Scientist: The target is a DUF1801 domain-containing protein from Gammaproteobacteria: MQGKDLRDLLEAHPDAKHHLSDANDYLVSYRFDTGTEVAFDPRTVKKCSVFLAKKPPAGLYHPDDLVIYEDDDEPSSALRRVSTKLASTRPLYRVRLKDPDLAKELLDWARLA

The starting antibody Fv, numbered sequentially along each chain, is: VH: QVQLQESGPGLVKPSETLSLTCTVSGFSVSDHNWHWVRQAPGKGLEWLGVIYDSGTTNYNTPFTSRLTISVDTSKNQFSLKLSSVTAADTAVYYCARQYVTTLDHWGQGTLVTVSS VL: EIVLTQSPDFQSVTPKEKVTITCRASQSVEYFLHWYQQKPDQSPKLLIKHASELLSGIPSRFSGSGSGTDFTLTINSLEAEDAATYYCQQSYVESVTFGQGTKLEIK

Structure prediction before any mutation:
Amino acid sequence: MQGKDLRDLLEAHPDAKHHLSDANDYLVSYRFDTGTEVAFDPRTVKKCSVFLAKKPPAGLYHPDDLVIYEDDDEPSSALRRVSTKLASTRPLYRVRLKDPDLAKELLDWARLA
Amino acid sequence: QVQLQESGPGLVKPSETLSLTCTVSGFSVSDHNWHWVRQAPGKGLEWLGVIYDSGTTNYNTPFTSRLTISVDTSKNQFSLKLSSVTAADTAVYYCARQYVTTLDHWGQGTLVTVSS
Amino acid sequence: EIVLTQSPDFQSVTPKEKVTITCRASQSVEYFLHWYQQKPDQSPKLLIKHASELLSGIPSRFSGSGSGTDFTLTINSLEAEDAATYYCQQSYVESVTFGQGTKLEIK
């Protein structure tokens, strides 16, 4: 699934709003009505991933599609420019998205987390 | 439409390997996660394991030493092998598709009896 | 491992009555709890996903509720075809578990 598909999904989501963009759209962030923030690279063609502050339930991702950033890891220099909340969170999670239906369910979960 | 069909021998001798195949139609076996679940006569559902679309597997703990789940993409099938069987492995075996978070499609089930 | 404990194990029920089946998880599964129906000699059939979301084609007399550790399946006006065994299942962790089942019979 592409980064533009994730952007379209979030733009259509009734409880999500665009929050910040990095210069030239390296990363964008969205904020839910609950205060939850998510971030991703909207230009990704085949390997769109989303940054999350909490570990999703195992049913919402494949084991091979989860990346965990620990205390010493730096996931992206652009992340702080679009979400200080995500950039200062450890562990920080990134999930590769293959399927729009799974992605929608993951985002609905993230909103309530 | 997604359809799943289990196939394999209905009778297996103790200490031998139980081998079953699930034939998938309506979707590519490479696009989803696939589960095996069994049910001993008069008993509840017991999850055996999953193979993810990546080929990674996760087995229920009691079966980790005896169970192999594999995929044959050319035949659009996935398979179960359970080694060193005993009478306790007599059950109806189901294959199932995972859609998002649930097992939304199941095969009809096939009874495997372990007996001398 | 997350253990799911259903109650009751068995219930003999009269048609048109309300039936309540419970599922208790040994730790929180949030809303990642699903209900299946298995009629005699049939495969399990998904009824409710995510605690309360009724699948298309399932009669509206079925409903689900709960979150965290305590979940309920309700059949508001039991029909004869509802005689079946009902299972809860969690998808919160990678190791799938089922409840032990609740068998409903018609009096």

All structures and binding effects here are computed, not measured.

VH Y52 rests against target H62 and P63, and VL E30 hydrogen-bonds to target W109. Does VH Y52H + VL E30T cost us any predicted binding?

Colleague: Yes, predicted binding falls sharply. No reliable bound structure emerges, and neither edit can be blamed alone.

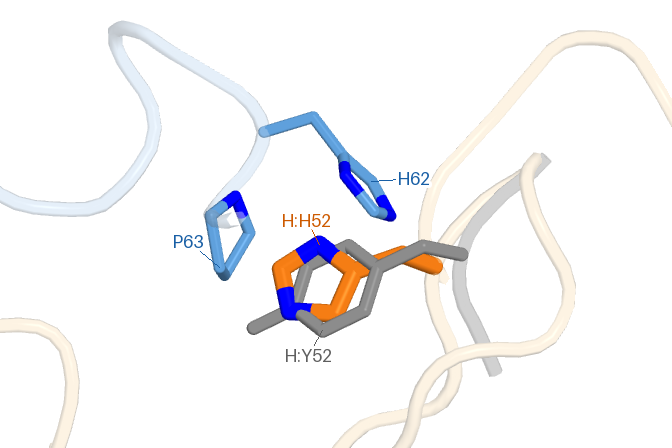
VH Y52H beside target H62 and P63, with the old side chain gray, the new one orange and target residues blue. Throughout, dashed lines are the polar contacts of just the one model drawn; the text goes by what most predictions agree on, which may be fewer bonds.

Scientist: VL Y92 touches target P57 and shares a backbone hydrogen bond with target A58. What would you anticipate from VL Y92F?

Colleague: Essentially no predicted change, so the parent stays. Phenylalanine keeps both contacts, suggesting the hydroxyl is dispensable.

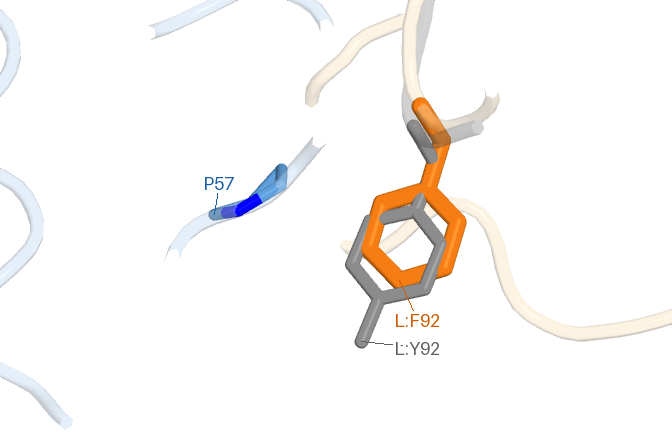
VL Y92F beside target P57.

Scientist: VH V100 contacts target D101, L102 and E105, while VL F32 lies against target P57, L60 and W109. Is VH V100P + VL F32M neutral?

Colleague: No, the predicted benefit is large, and this becomes the parent. Proline keeps target D101 and L102, and methionine keeps target P57 and L60. Target E105 gains a hydrogen bond from VH T101 and a salt bridge with VL K49, and no longer sits near the like-charged VL E53. Better partners for that carboxylate may explain the pair's gain.

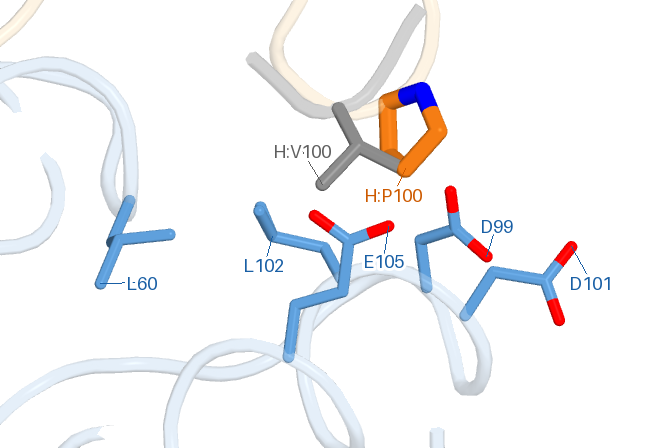
VH V100P with target D101, L102 and E105.

Scientist: Would VH Y52M + VL K49N be expected to bind less well than the parent? It replaces the ring on target H62 and P63 and the framework lysine paired with target E105.

Colleague: Yes, much weaker binding is expected. The modelled complex is too uncertain to read, though losing either the ring or the charge could contribute.

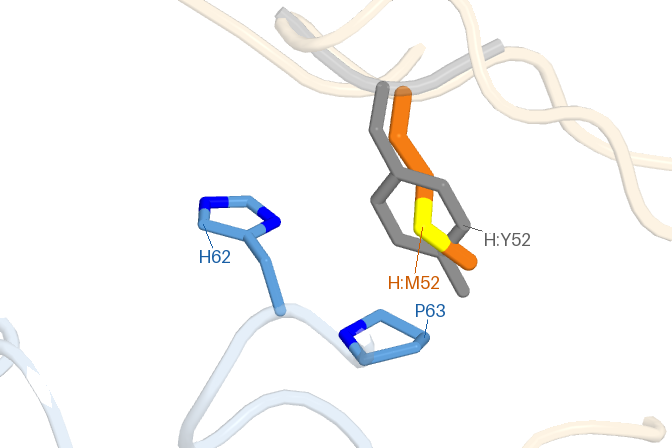
VH Y52M near target H62 and P63.

Scientist: VH D53 has a hydrogen bond to target H62 and a salt bridge with target K98. Does VH D53F cost us anything?

Colleague: Yes, a great deal of predicted binding, with no dependable placement on the target. Phenylalanine can make neither polar interaction, and its bulk may fit poorly.

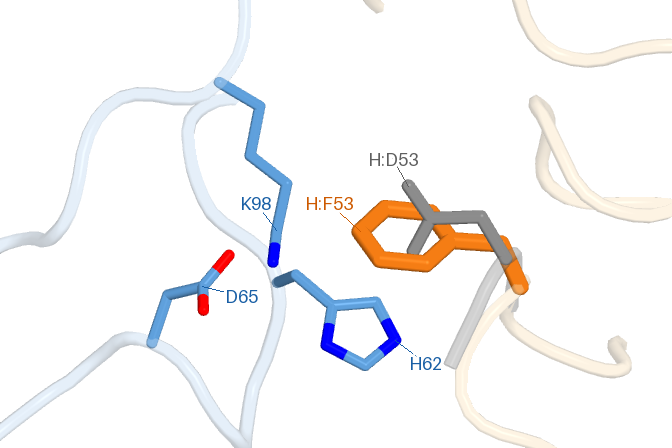
VH D53F among target H62, D65 and K98.

Scientist: VH N33 touches and hydrogen-bonds to target H62, and VH S54 hydrogen-bonds to target D64. What would you expect from VH N33Y + VH S54N?

Colleague: A steep predicted decline. The tyrosine touches target H62 without bonding, while the new asparagine bonds to target H62 and D64. VH D53 and VH T56 lose their respective bonds to those residues, so the larger pair may disturb this polar network.

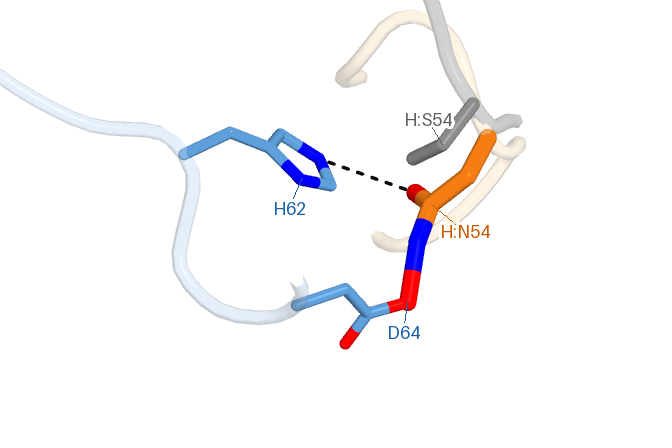
VH S54N with target H62 and D64.

Scientist: VL V93, in CDR-L3, only grazes target A58. Is VL V93A expected to be neutral for binding?

Colleague: No, it is predicted to help, and it joins the parent. Alanine's contact is just as marginal, so the contacts don't explain the gain.

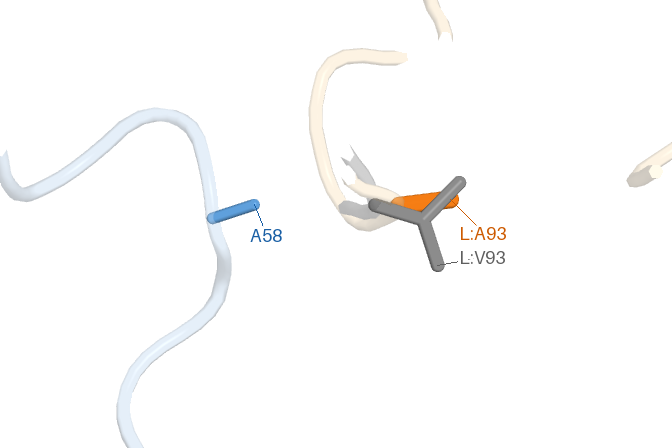
VL V93A next to target A58.

Scientist: VL S91 shares a backbone hydrogen bond with target G59. Would you anticipate weaker binding from VL S91W?

Colleague: No, better binding is predicted, and the edit is carried forward. Tryptophan keeps that bond and lies against target A58 and G59. Covering these small loop residues with a broad ring probably outweighs the contacts lost between VH N33 and target H62, and between VL E94 and target A58.

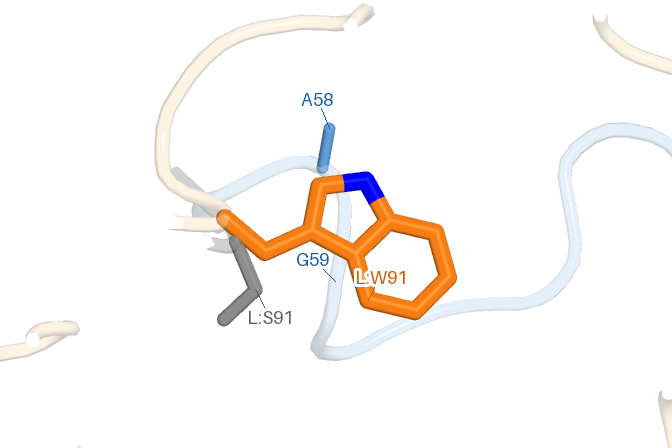
VL S91W with target A58 and G59.

Scientist: VH T101 touches target L60 and hydrogen-bonds to target E105. Is there a cost to VH T101Y?

Colleague: Yes, a large predicted loss. Tyrosine reaches target G59, L60, Y61 and L102 and bonds to the backbone of target Y61 and H62. But the bond to target E105 disappears, and VH Y99 and VH P100 both leave target D101. The ring probably displaces CDR-H3 from the helix, despite its added contacts.

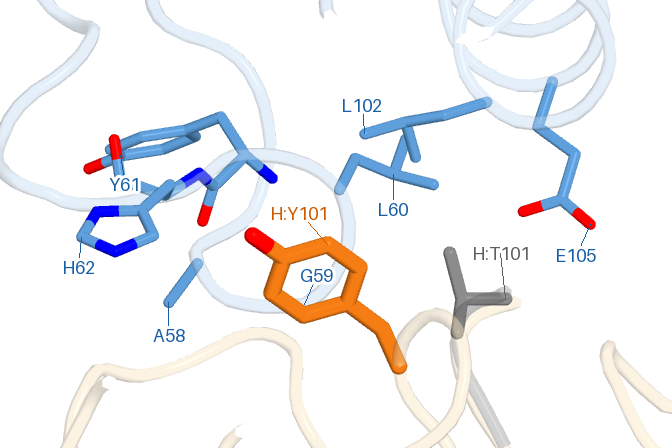
VH T101Y amid target G59, L60, Y61, H62, L102 and E105.

Scientist: VH S54 now bonds to target H62 and D64, and VH T101 still meets target L60 and E105. What would you anticipate from VH S54T + VH T101S?

Colleague: About the same predicted binding, so the parent stands. VH T54 bonds to target D64 and merely touches target H62. VH S101 gives up target L60 but keeps the bond to target E105, suggesting that a short side chain with a hydroxyl is enough.

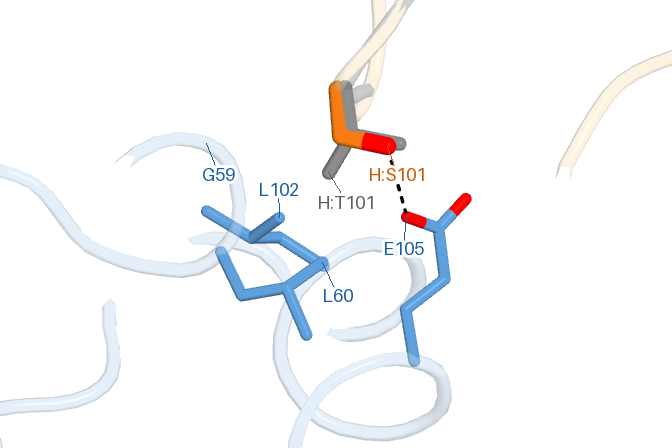
VH T101S near target L60 and E105.

Scientist: VH P100 now sits against target D101, L102 and E105, and VL W91 covers target A58 and G59. Is VH P100T + VL W91L a neutral change?

Colleague: No, it is predicted to be very detrimental. Threonine touches only target E105, and leucine only target G59, without the backbone bond. Hydrogen bonds also vanish from VH Y99, VH T101 and VL Y31 to target D101, E105 and W109, respectively. Although VL M32 and VL E94 gain contacts, both CDR3 loops seem less well seated.

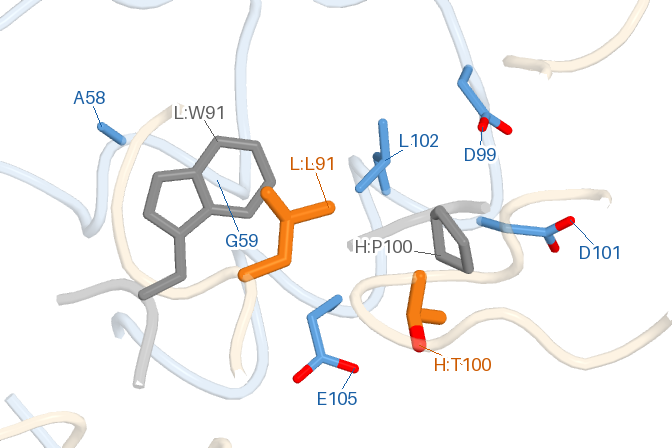
VH P100T + VL W91L with target A58, G59, D101, L102 and E105.

Scientist: VL E94 just brushes target K55, A58 and Y61. Is VL E94M predicted to bind less well than the parent?

Colleague: No, comparable binding is expected, and the parent is kept. Methionine only skims target A58, so this position probably contributes little.

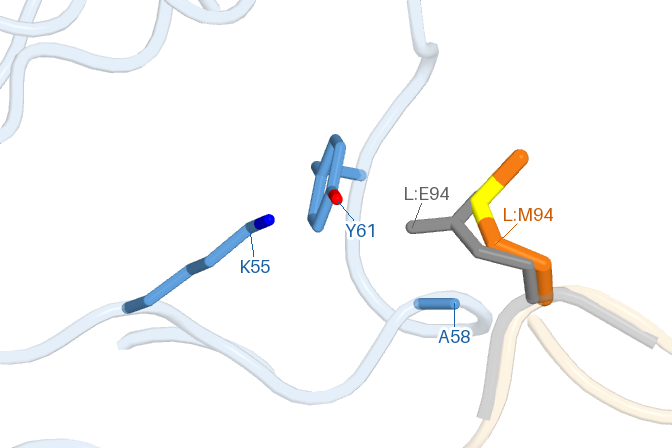
VL E94M near target K55, A58 and Y61.

Scientist: Does VH Y52D, replacing the ring against target H62 and P63, cost us predicted binding?

Colleague: Yes, predicted binding drops. Aspartate touches and hydrogen-bonds to target H62 but misses target P63. VH D53 loses its own bond to that histidine, while VL M32 gains contact with target W109. A small charged group apparently cannot replace the ring's packing.

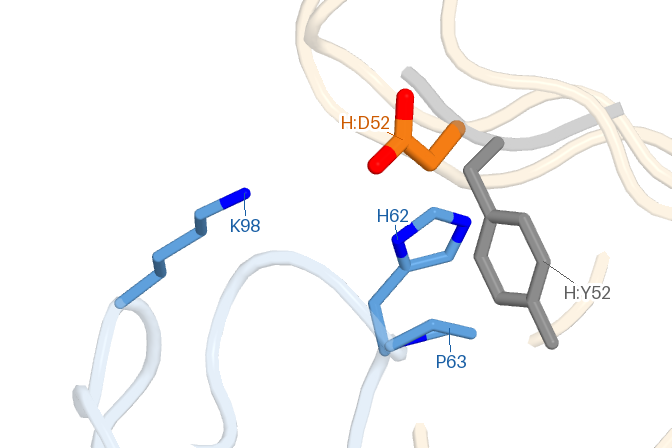
VH Y52D with target H62, P63 and K98.

Scientist: What would you expect from VH P100V + VL W91S? It restores the starting residues where proline meets target D101, L102 and E105 and tryptophan meets target A58 and G59.

Colleague: A predicted decline. Valine touches the same residues, while serine keeps only the backbone bond. VH N33 and VL E94 regain contacts, but target E105 loses VH T101 and VL K49 and again lies near VL E53. Both that poorer environment and the missing ring may matter.

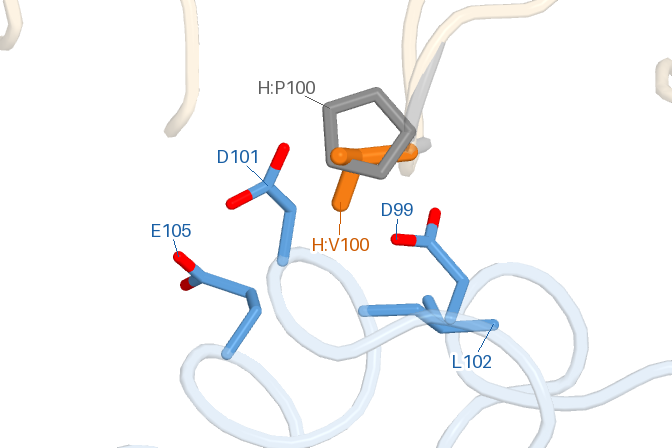
VH P100V beside target D101, L102 and E105.

Scientist: VH S54 hydrogen-bonds to target H62 and D64. Is VH S54G neutral?

Colleague: Yes, it is predicted to be neutral, leaving the parent in place. Glycine makes no lasting contact, but VH D53 adds a backbone hydrogen bond with target H62, which may compensate.

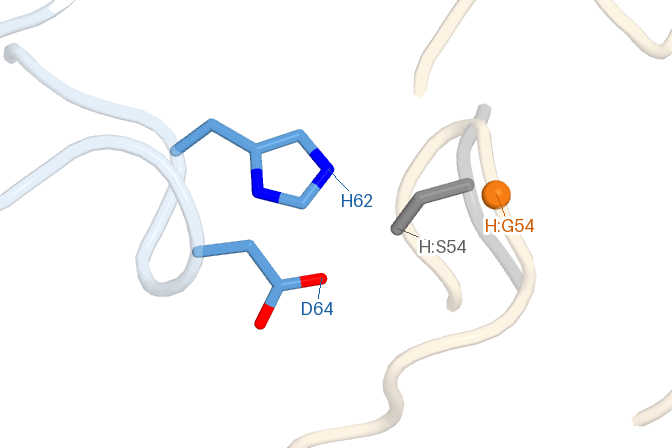
VH S54G near target H62 and D64.

Scientist: VL W91 lies over target A58 and G59. Would you anticipate weaker binding from VL W91A?

Colleague: Yes, far weaker in the prediction. The backbone bond survives but the ring's packing goes, and added contacts from VH T101 and VL E94 apparently cannot replace it. The contacts don't explain why this loss exceeds that of the double variant containing serine here.

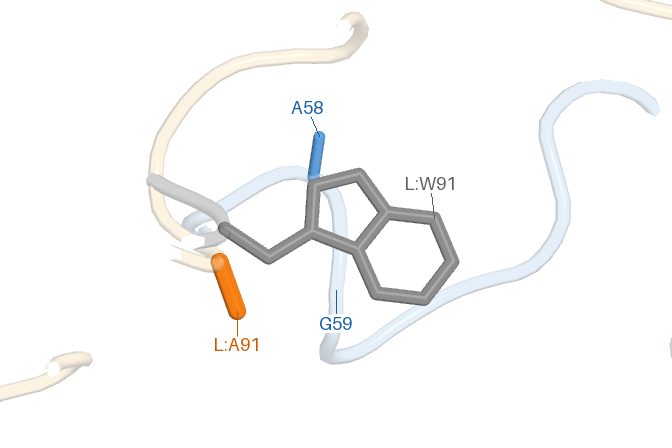
VL W91A beside target A58 and G59.

Scientist: Does VH Y52W cost anything, given the tyrosine's contact with target H62 and P63?

Colleague: No, predicted binding holds, and the parent keeps tyrosine. Tryptophan touches both residues too. A large aromatic ring seems to suit this spot, consistent with the declines in variants carrying aspartate, histidine or methionine, though the latter two had accompanying edits.

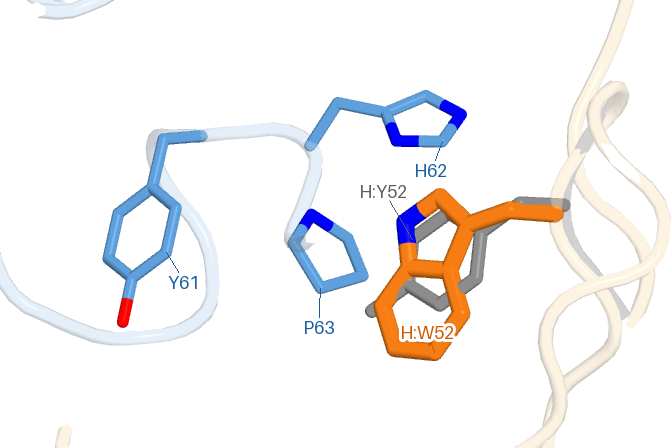
VH Y52W with target Y61, H62 and P63.

Scientist: What would you anticipate from VH P100V alone, where proline contacts target D101, L102 and E105?

Colleague: A decline in predicted binding. Valine keeps those neighbours and VL M32 reaches target W109, but VH D53, VH Y99 and VH T101 lose their bonds to target H62, D101 and E105, respectively. This isolates a benefit of proline, which probably holds CDR-H3 in a shape that aligns the adjacent hydrogen bonds.

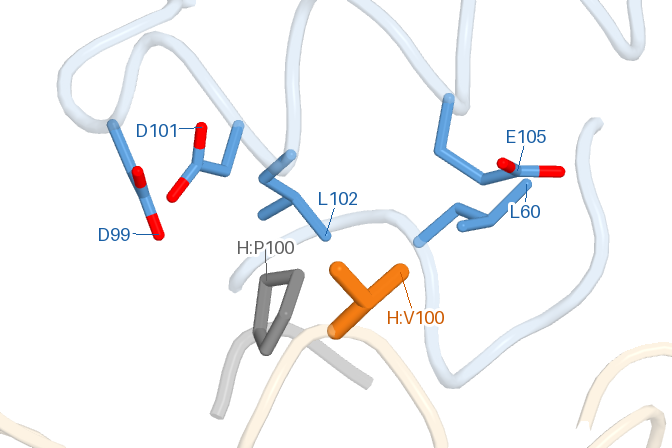
VH P100V among target L60, D99, D101, L102 and E105.

Scientist: Which design is best overall?

Colleague: The one carrying VH V100P + VL F32M + VL S91W + VL V93A. It is predicted to bind far better than the start, with a confidently modelled interface: VH: QVQLQESGPGLVKPSETLSLTCTVSGFSVSDHNWHWVRQAPGKGLEWLGVIYDSGTTNYNTPFTSRLTISVDTSKNQFSLKLSSVTAADTAVYYCARQYPTTLDHWGQGTLVTVSS VL: EIVLTQSPDFQSVTPKEKVTITCRASQSVEYMLHWYQQKPDQSPKLLIKHASELLSGIPSRFSGSGSGTDFTLTINSLEAEDAATYYCQQWYAESVTFGQGTKLEIK

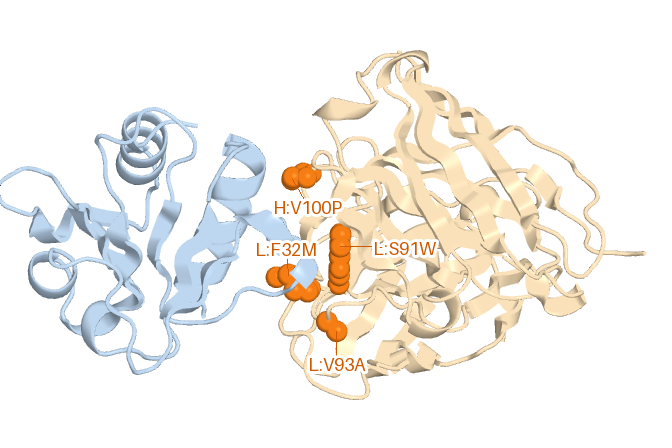
The whole final complex, with the target pale blue, the binder pale orange and side chains that differ from the start as orange spheres.

Scientist: What does this target want from a binder?

Colleague: At the helix bearing target D101 and E105, the predictions favor proline at VH 100 and a small hydroxyl side chain at VH 101, with VH Y99 and VL K49 also partnering those acids. They favor broad rings at two sites: tryptophan at VL 91 over target A58 and G59, and tyrosine or tryptophan at VH 52 against target H62 and P63, next to the polar VH D53.

Alanine is preferred to valine at VL 93 for unclear reasons, and the separate contribution of VL M32 is unknown. VH 54, VL 92 and VL 94 tolerate some change. The predictions argue against shrinking the two rings or putting bulky aromatics at VH 53 or VH 101, where small polar side chains already have partners.